# Changing a nanobody against a cupin protein

The target is a Cupin 2 conserved barrel domain-containing protein from Bacteroidota.

Target sequence: MINIKVKREKMNAVFTKHHLRGLPFDAVIHHFSEKDQHEHIHDHPFSFTTHILKGSYIERIYEIFENGTYKSSEHHRKEGTSHFVPANTIHEIIELPEGECFTVIRPSEWEKETYFYKFEDGKAFKRKWNLRKFRPIG

Starting nanobody, numbered sequentially along the chain: QVQLQESGGGLVEAGGSLRLSCLGSGLDFDDYNMGWFRQAPGKEREFVASIRRLDGSTNYADSVKGRFTISRDNAKNTVYLQMSSLKPEDTAVYYCAGLTLLGHEVWGQGTQVTVSS

Co-folded model of the target and the binder:
């Protein structure tokens, strides 16, 4: 009998994670209840696969060029679908069409520290999540 | 209250070895992937090695693969980095770090490793 335990954490007002313990693999449920703010544009410490369990979300993914300029694209991640997210993916959730979304993710190995990003006047900036000052890229 | 404290850094000649230790307090190592990062002067902090909480599998940066070994002793709340065949390019402040699957990062203060040529 699998004995699954849930360790819950609210990451901010709009984002809650649930770690599923007792499985033979790591899994985390993400519950999004409102769209992210621009200050929450981020990359990831590991790559992972995301499975959309209920609801959907629209994300904006950023690509930053060597000169510090950038482009973005929007992707609708629909209920019942799955996709792989490389650790260096820079994104934010910009819309929850059904008002909320539940996903489960399965992380791989730790490969980088997490950065936060901002984009102003056509230029990209990053900071470590625990530092206050953004520095220009490029 | 969660703290990580590195030790074992110092000055060593090229080709030499050092063993870094990281003692955790106020945390349950079973909840953390553990790792080592390093930062040379004027450079961004970079990944060195990690060891997974679930199965103990390891990951290494290409620059250290075959020369460095990460290990953990959960009974002692300690993670280690055995460094061999050291090069001047390995000179950096080495940071012990922990990451939960919920994304919480805990960092030590760092220990200096200096490799002379």
């Amino acid at each position: 009998m699998i004995n699954i335990k849930v360790k819950r954490e609210k990451m901010n007002a709009v984002f809650t994670k649930h770690h599923l313990r007792g499985l033979p693999f790591d899994a985390v449920i993400h519950h999004f209840s409102e769209k992210d703010q621009h200050e929450h544009i981020h990359d990831h410490p590991f790559s992972f696969t995301t499975h959309i369990l209920k609801g959907s979300y629209i994300e904006r993914i950023y690509e930053i060029f060597e000169n510090g300029t950038y482009k973005s694209s929007e992707h609708h991640r629909k209920e019942g679908t799955s996709h792989f997210v490389p650790a260096n993916t820079i994104h934010e959730i910009i819309e929850l069409p059904e008002g909320e979304c539940f996903t489960v993710i399965r992380p791989s190995e730790w490969e980088k520290e997490t950065y936060f990003y901002k984009f102003e006047d056509g230029k990209a900036f990053k900071r470590k999540w625990n530092l206050r000052k953004f520095r220009p890229i490029g | 209250q969660v703290q990580l404290q590195e030790s074992g850094g110092g000055l060593v000649e090229a080709g030499g070895s050092l063993r870094l230790s990281c003692l955790g307090s106020g945390l349950d190592f079973d909840d953390y992937n553990m790792g080592w990062f390093r930062q040379a002067p004027g450079k961004e902090r970079e990944f060195v090695a990690s060891i997974r909480r679930l199965d103990g599998s390891t990951n290494y940066a290409d620059s250290v693969k075959g020369r460095f070994t990460i290990s953990r002793d959960n009974a002692k709340n300690t993670v280690y980095l055995q460094m061999s065949s050291l090069k001047p390019e390995d000179t950096a402040v080495y940071y012990c770090a922990g990451l939960t699957l919920l994304g919480h990062e805990v960092w030590g203060q760092g220990t200096q490793v200096t490799v002379s040529s």

All structures and effects here come from comparing computer predictions, and none was measured.

1. The first change was N33I, in CDR1, where the asparagine only grazed the target's Trp110. The predicted outcome was no change in binding. Isoleucine did settle against the tryptophan, but the extra hydrophobic contact apparently added little.

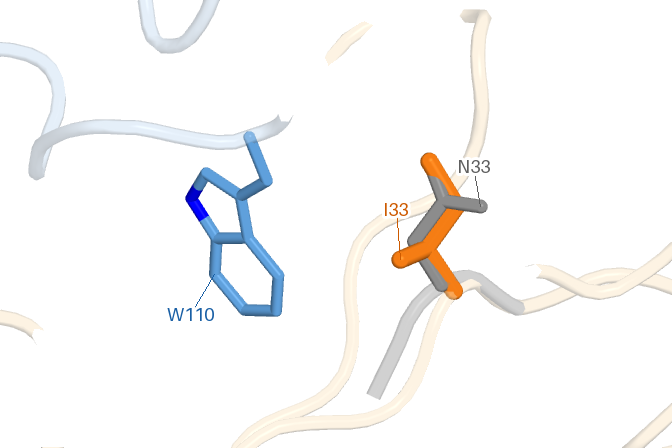
N33I beside the target's Trp110, with the old side chain gray, the new one orange and target residues blue. Throughout, dashed lines are the polar contacts of just the one model drawn; only those that persist from model to model count as bonds in the text.

2. L102K replaced a CDR3 leucine that lay against the target's Glu9, Lys17 and His19, with a backbone hydrogen bond to Lys17. For predicted binding, this was a large step backward from the incumbent. The variant could not be placed reliably. Lysine probably sacrificed hydrophobic contact while bringing positive charge close to Lys17.

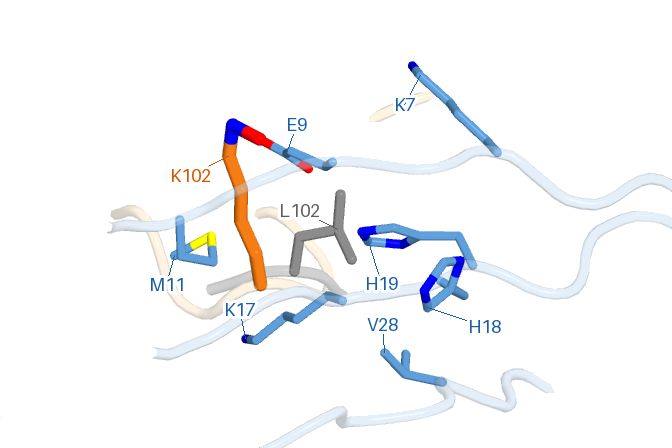
L102K among the target's Glu9, Lys17 and His19.

3. L99D altered another CDR3 leucine, nestled against the target's Pro45, Phe46 and Trp110. The modelled interaction was much weaker than the incumbent's. No trustworthy pose emerged, plausibly because burying a carboxylate among nonpolar rings is costly.

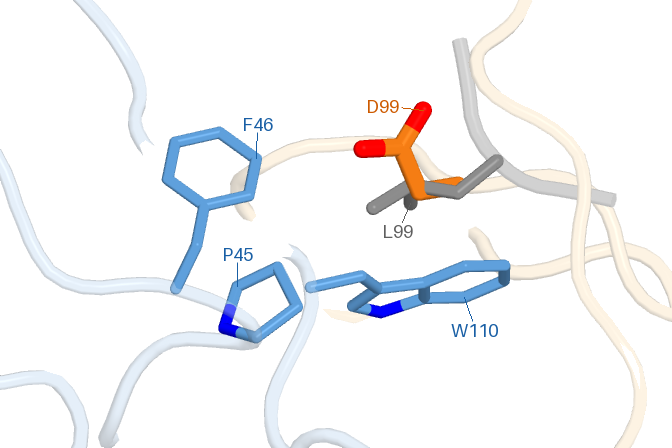
L99D with the target's Pro45, Phe46 and Trp110.

4. N33Q lengthened the asparagine that skimmed the target's Trp110. This variant won on predicted affinity and became the incumbent. Glutamine hydrogen-bonded to the target backbone at Ser108 and Trp110 and touched Glu109 and Trp110. The binder's Arg52 also gained a hydrogen bond to the target backbone at Pro107. A longer amide may reach polar groups that asparagine misses and isoleucine cannot bond with.

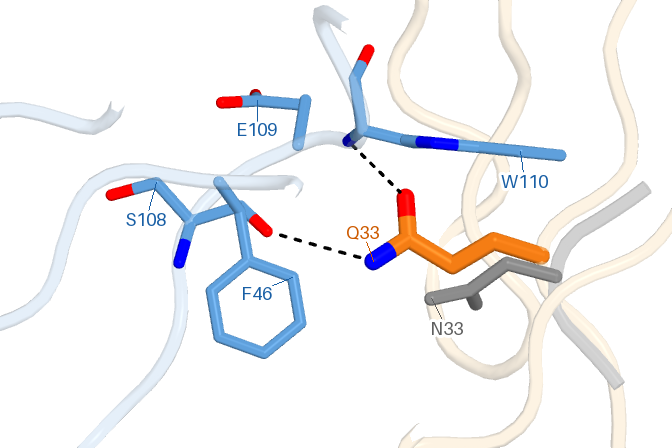
N33Q beside the target's Ser108, Glu109 and Trp110.

5. D31E extended a CDR1 aspartate that formed salt bridges with the target's Lys7 and Arg21. The variant was predicted to bind about as strongly as the incumbent. Glutamate kept the Arg21 bridge and lost the one to Lys7, suggesting that the latter was dispensable.

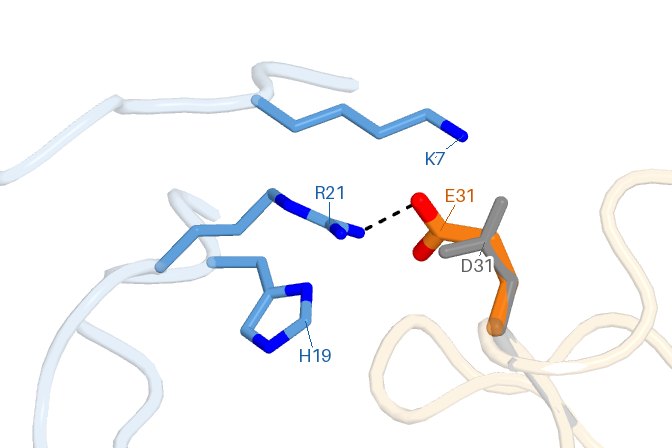
D31E near the target's Lys7 and Arg21.

6. Next came S57P, at a CDR2 serine that hardly met the target's Glu109. The computed outcome was essentially no change. Proline rested against Glu109 and the binder's Arg52 formed a salt bridge with it, but contacts with the target's Phe25 and Trp110 were lost elsewhere, perhaps cancelling any benefit.

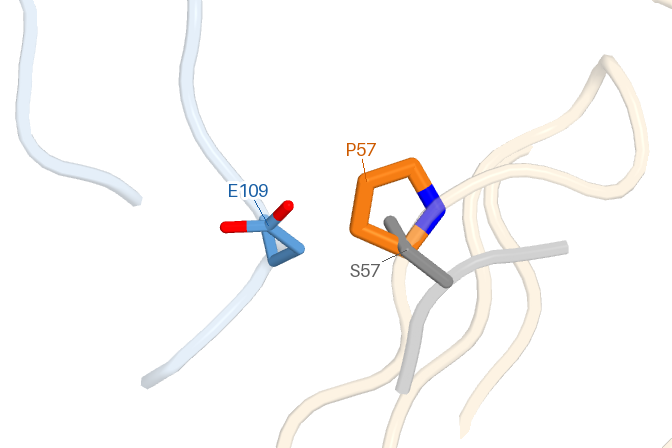
S57P next to the target's Glu109.

7. E105S shortened a CDR3 glutamate that touched and hydrogen-bonded to the target's Trp129, close to the like charge of its Glu113. In predicted binding, this was neither a gain nor a loss. Serine nearly let go of Trp129, while the binder's Trp107 picked up contact with it and the target's Trp110. Relief from repulsion may also have offset the lost bond.

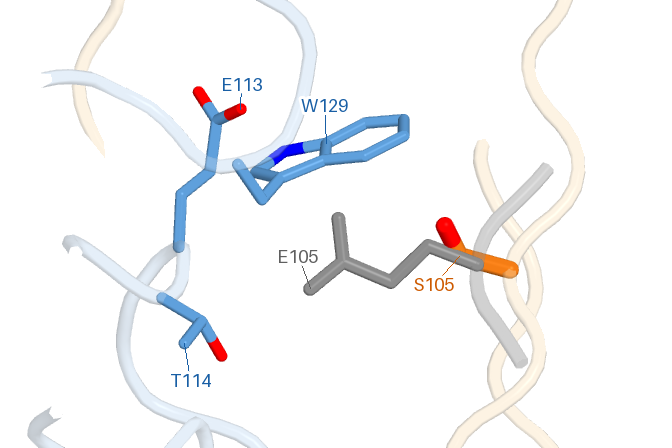
E105S with the target's Glu113, Thr114 and Trp129.

8. L102W enlarged the leucine that now touched the target's Lys7, Lys17 and His19. The modelled interaction was weaker than the incumbent's. Tryptophan contacted Glu9 and His19 but lost Lys7 and Lys17, including the backbone hydrogen bond, and the binder's neighbouring Leu101 and His104 lost contacts too. The ring was probably too bulky for this spot.

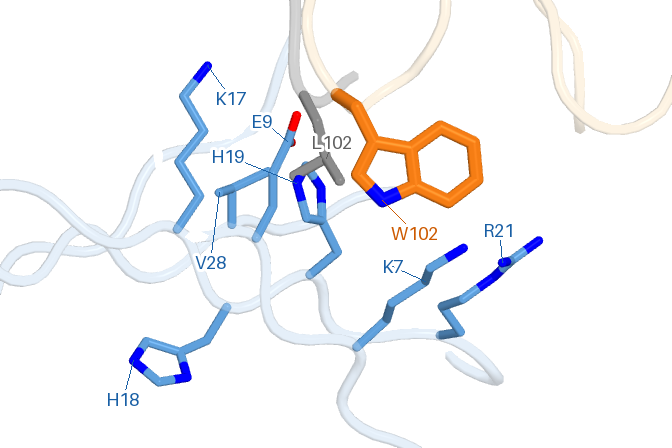
L102W among the target's Lys7, Glu9, Lys17 and His19.

9. N59R+L99M changed two loops. In CDR2, Asn59 touched the target's Glu109 and hydrogen-bonded to its Trp110 backbone, while Leu99 sat against its Pro45, Phe46 and Trp110. The pair beat the incumbent on predicted affinity and was carried forward. Arginine lay along Glu109 and Glu111, forming a salt bridge with the latter, and methionine kept leucine's partners, although the binder's Gln33 lost its hydrogen bonds. Charge pairing and a flexible nonpolar chain could both have helped, and neither change was tested alone.

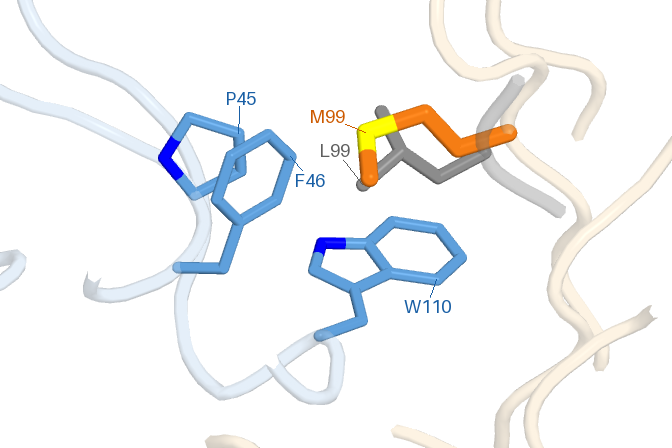
L99M, from N59R+L99M, with the target's Pro45, Phe46 and Trp110.

10. L101Q swapped a CDR3 leucine in contact with the target's His19, Asp26, Val28 and Pro107. The variant was expected to bind far less strongly than the incumbent. Its placement was uncertain, but a polar amide probably made a poor substitute against valine and proline.

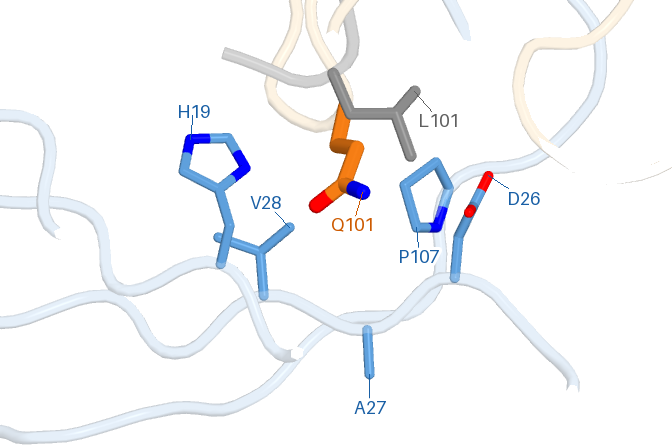
L101Q among the target's His19, Asp26, Val28 and Pro107.

11. The binder next received R52N+A97F. Arg52, in CDR2, hydrogen-bonded to the target's Pro107 backbone and lay along Ser108 and Glu109, while Ala97, in CDR3, touched its Trp110. The predicted outcome was a steep decline. No dependable complex was obtained. Asparagine may have been too short, phenylalanine may have crowded Trp110, or both.

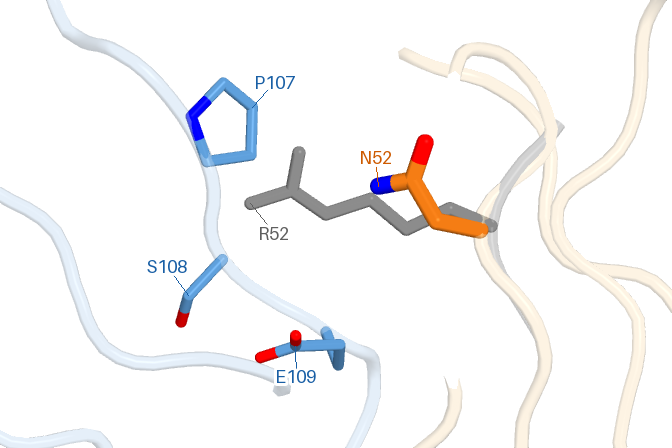
R52N, from R52N+A97F, laid onto the earlier design's pose beside the target's Pro107, Ser108 and Glu109.

12. E105Y replaced the glutamate that still touched and hydrogen-bonded to the target's Trp129. In predicted binding, it improved on the incumbent and took its place. Tyrosine leaned on the target's Trp110 instead, and the binder's Leu101 and Leu102 gained contact with the target's Phe46 and His18, respectively. Since serine had made no difference on an earlier incumbent, the aromatic ring probably mattered more than removing the charge.

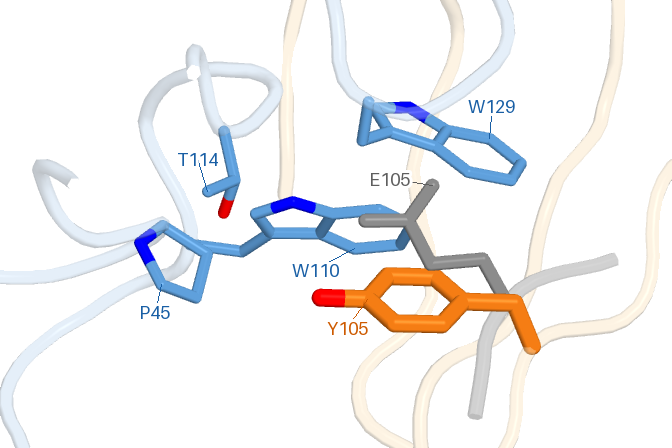
E105Y with the target's Trp110 and Trp129.

13. S57F put a ring in place of the serine, which by now rested against the target's Glu109. The computed interaction roughly matched the incumbent's. Phenylalanine touched only the same glutamate, apparently finding no hydrophobic partner. The binder's Arg52 and Arg59 gained salt bridges to Glu109, but Arg52 lost its hydrogen bond to the target backbone.

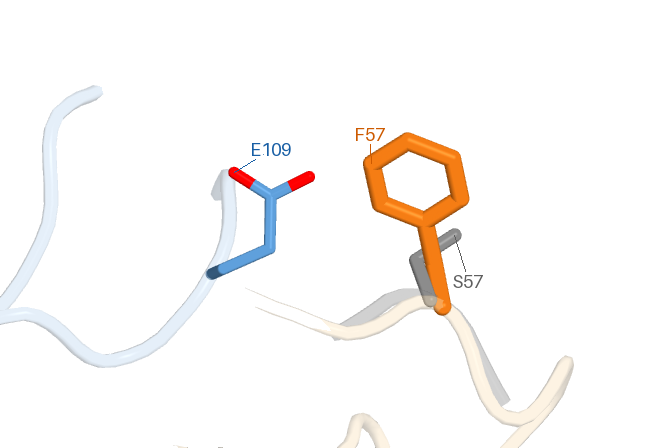
S57F next to the target's Glu109.

14. R52L changed only the arginine that hydrogen-bonded to the target's Pro107 backbone and touched Glu109. The variant lost heavily on predicted affinity. Leucine kept the Glu109 contact but could not supply the hydrogen bond, and the binder's Arg53 and Leu54 lost contacts as well. That bond had also vanished with S57F at no evident cost, so arginine's charge and reach along this acidic loop may matter more.

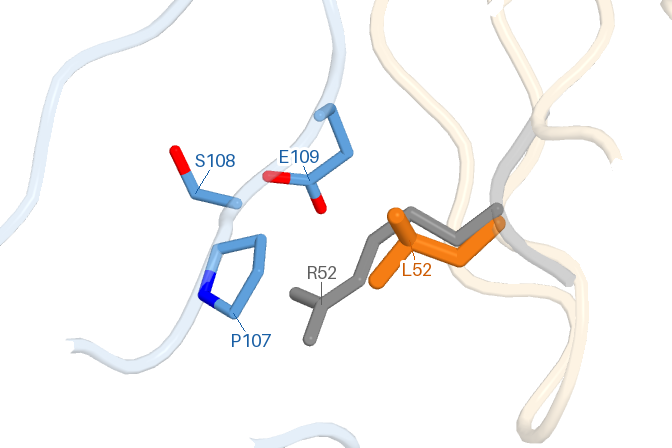
R52L beside the target's Pro107, Ser108 and Glu109.

15. L102Q replaced the leucine now surrounded by the target's Lys7, Glu9, Lys17, His18 and His19. The variant was predicted to bind far less strongly than the incumbent. Glutamine made a backbone hydrogen bond to Lys17 but lost Lys7 and His18, and the binder's Leu101 slipped off the target's Phe46. Together with the lysine and tryptophan results, this suggests a need for a moderately sized nonpolar side chain, despite the polar neighbours.

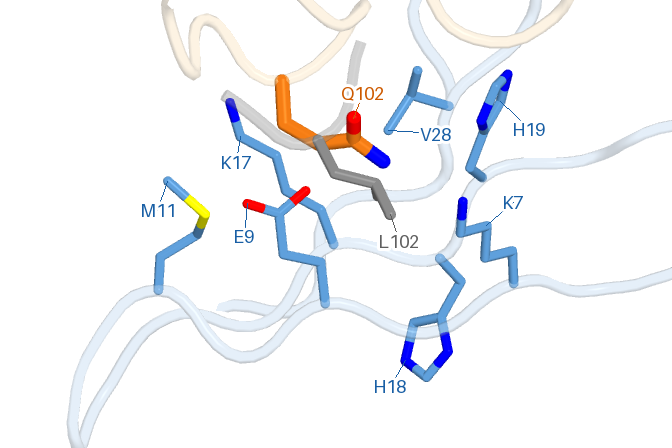
L102Q among the target's Lys7, Glu9, Lys17, His18 and His19.

16. Another change, S57L, was made to the serine beside the target's Glu109. The expected outcome was no real change in binding. Like proline and phenylalanine, leucine touched only that glutamate, consistent with a tolerant position at the interface's edge.

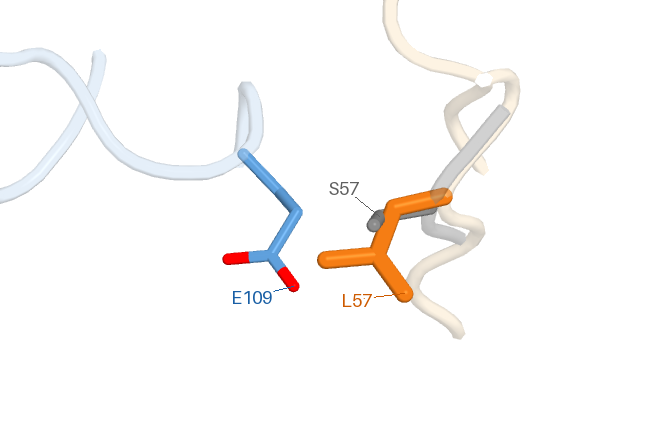
S57L next to the target's Glu109.

17. T58I+L101I paired a CDR2 threonine that brushed the target's Glu109 with the leucine spanning its His19, Asp26, Val28, Phe46 and Pro107. For predicted binding, this was a large step backward. Ile58 remained marginal. Ile101 kept His19 and Asp26 and gained a backbone hydrogen bond to His19, but lost Val28, Phe46 and Pro107. Isoleucine's branching near the backbone may have spoiled the fit at 101, though a contribution from T58I cannot be excluded.

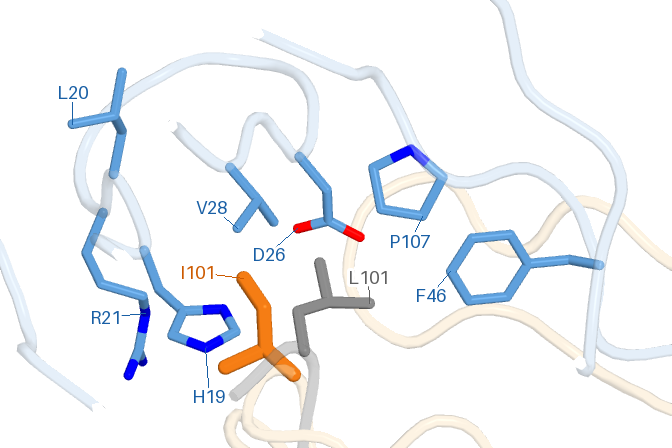
L101I, from T58I+L101I, among the target's His19, Asp26, Val28, Phe46 and Pro107.

The best design was variant 12, carrying N33Q+N59R+L99M+E105Y. It was predicted to bind far better than the starting nanobody, with a confidently modelled interface.

Final sequence: QVQLQESGGGLVEAGGSLRLSCLGSGLDFDDYQMGWFRQAPGKEREFVASIRRLDGSTRYADSVKGRFTISRDNAKNTVYLQMSSLKPEDTAVYYCAGMTLLGHYVWGQGTQVTVSS

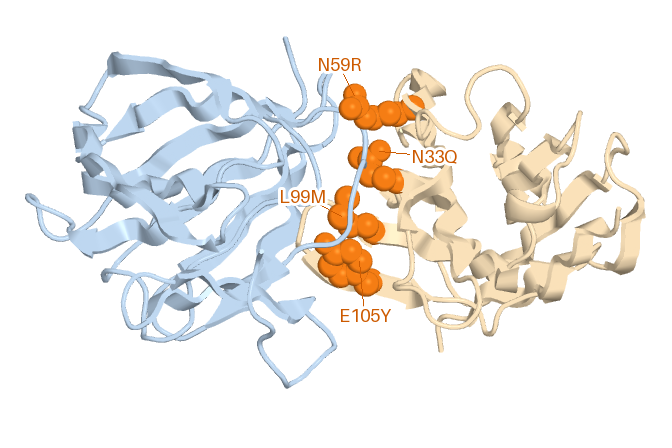
The final complex, with the target pale blue, the binder pale orange and side chains that differ from the start as orange spheres.

The predictions favor a binder that surrounds the target's Trp110 with nonpolar and aromatic side chains: framework Phe37 and Phe47, Ala97, methionine or leucine at 99, and tyrosine at 105. They also favor leucine at binder position 101, reaching the target's Val28, Phe46 and Pro107, and at 102, beside its Lys17 and His19.

Along the target's acidic loop around Glu109 and Glu111, the predictions favor arginine at binder position 52 and, on paired evidence only, at 59. Glutamine helped at 33, though its hydrogen bonds did not persist in the final model. Either acidic residue served at binder position 31, facing the target's Arg21, and 57 accepted every replacement tried without benefit.

The changes to avoid, by these predictions, are aspartate at 99, glutamine at 101, a charged, polar or bulky residue at 102, and leucine at 52. R52N+A97F and T58I+L101I were also disfavored, though only as pairs.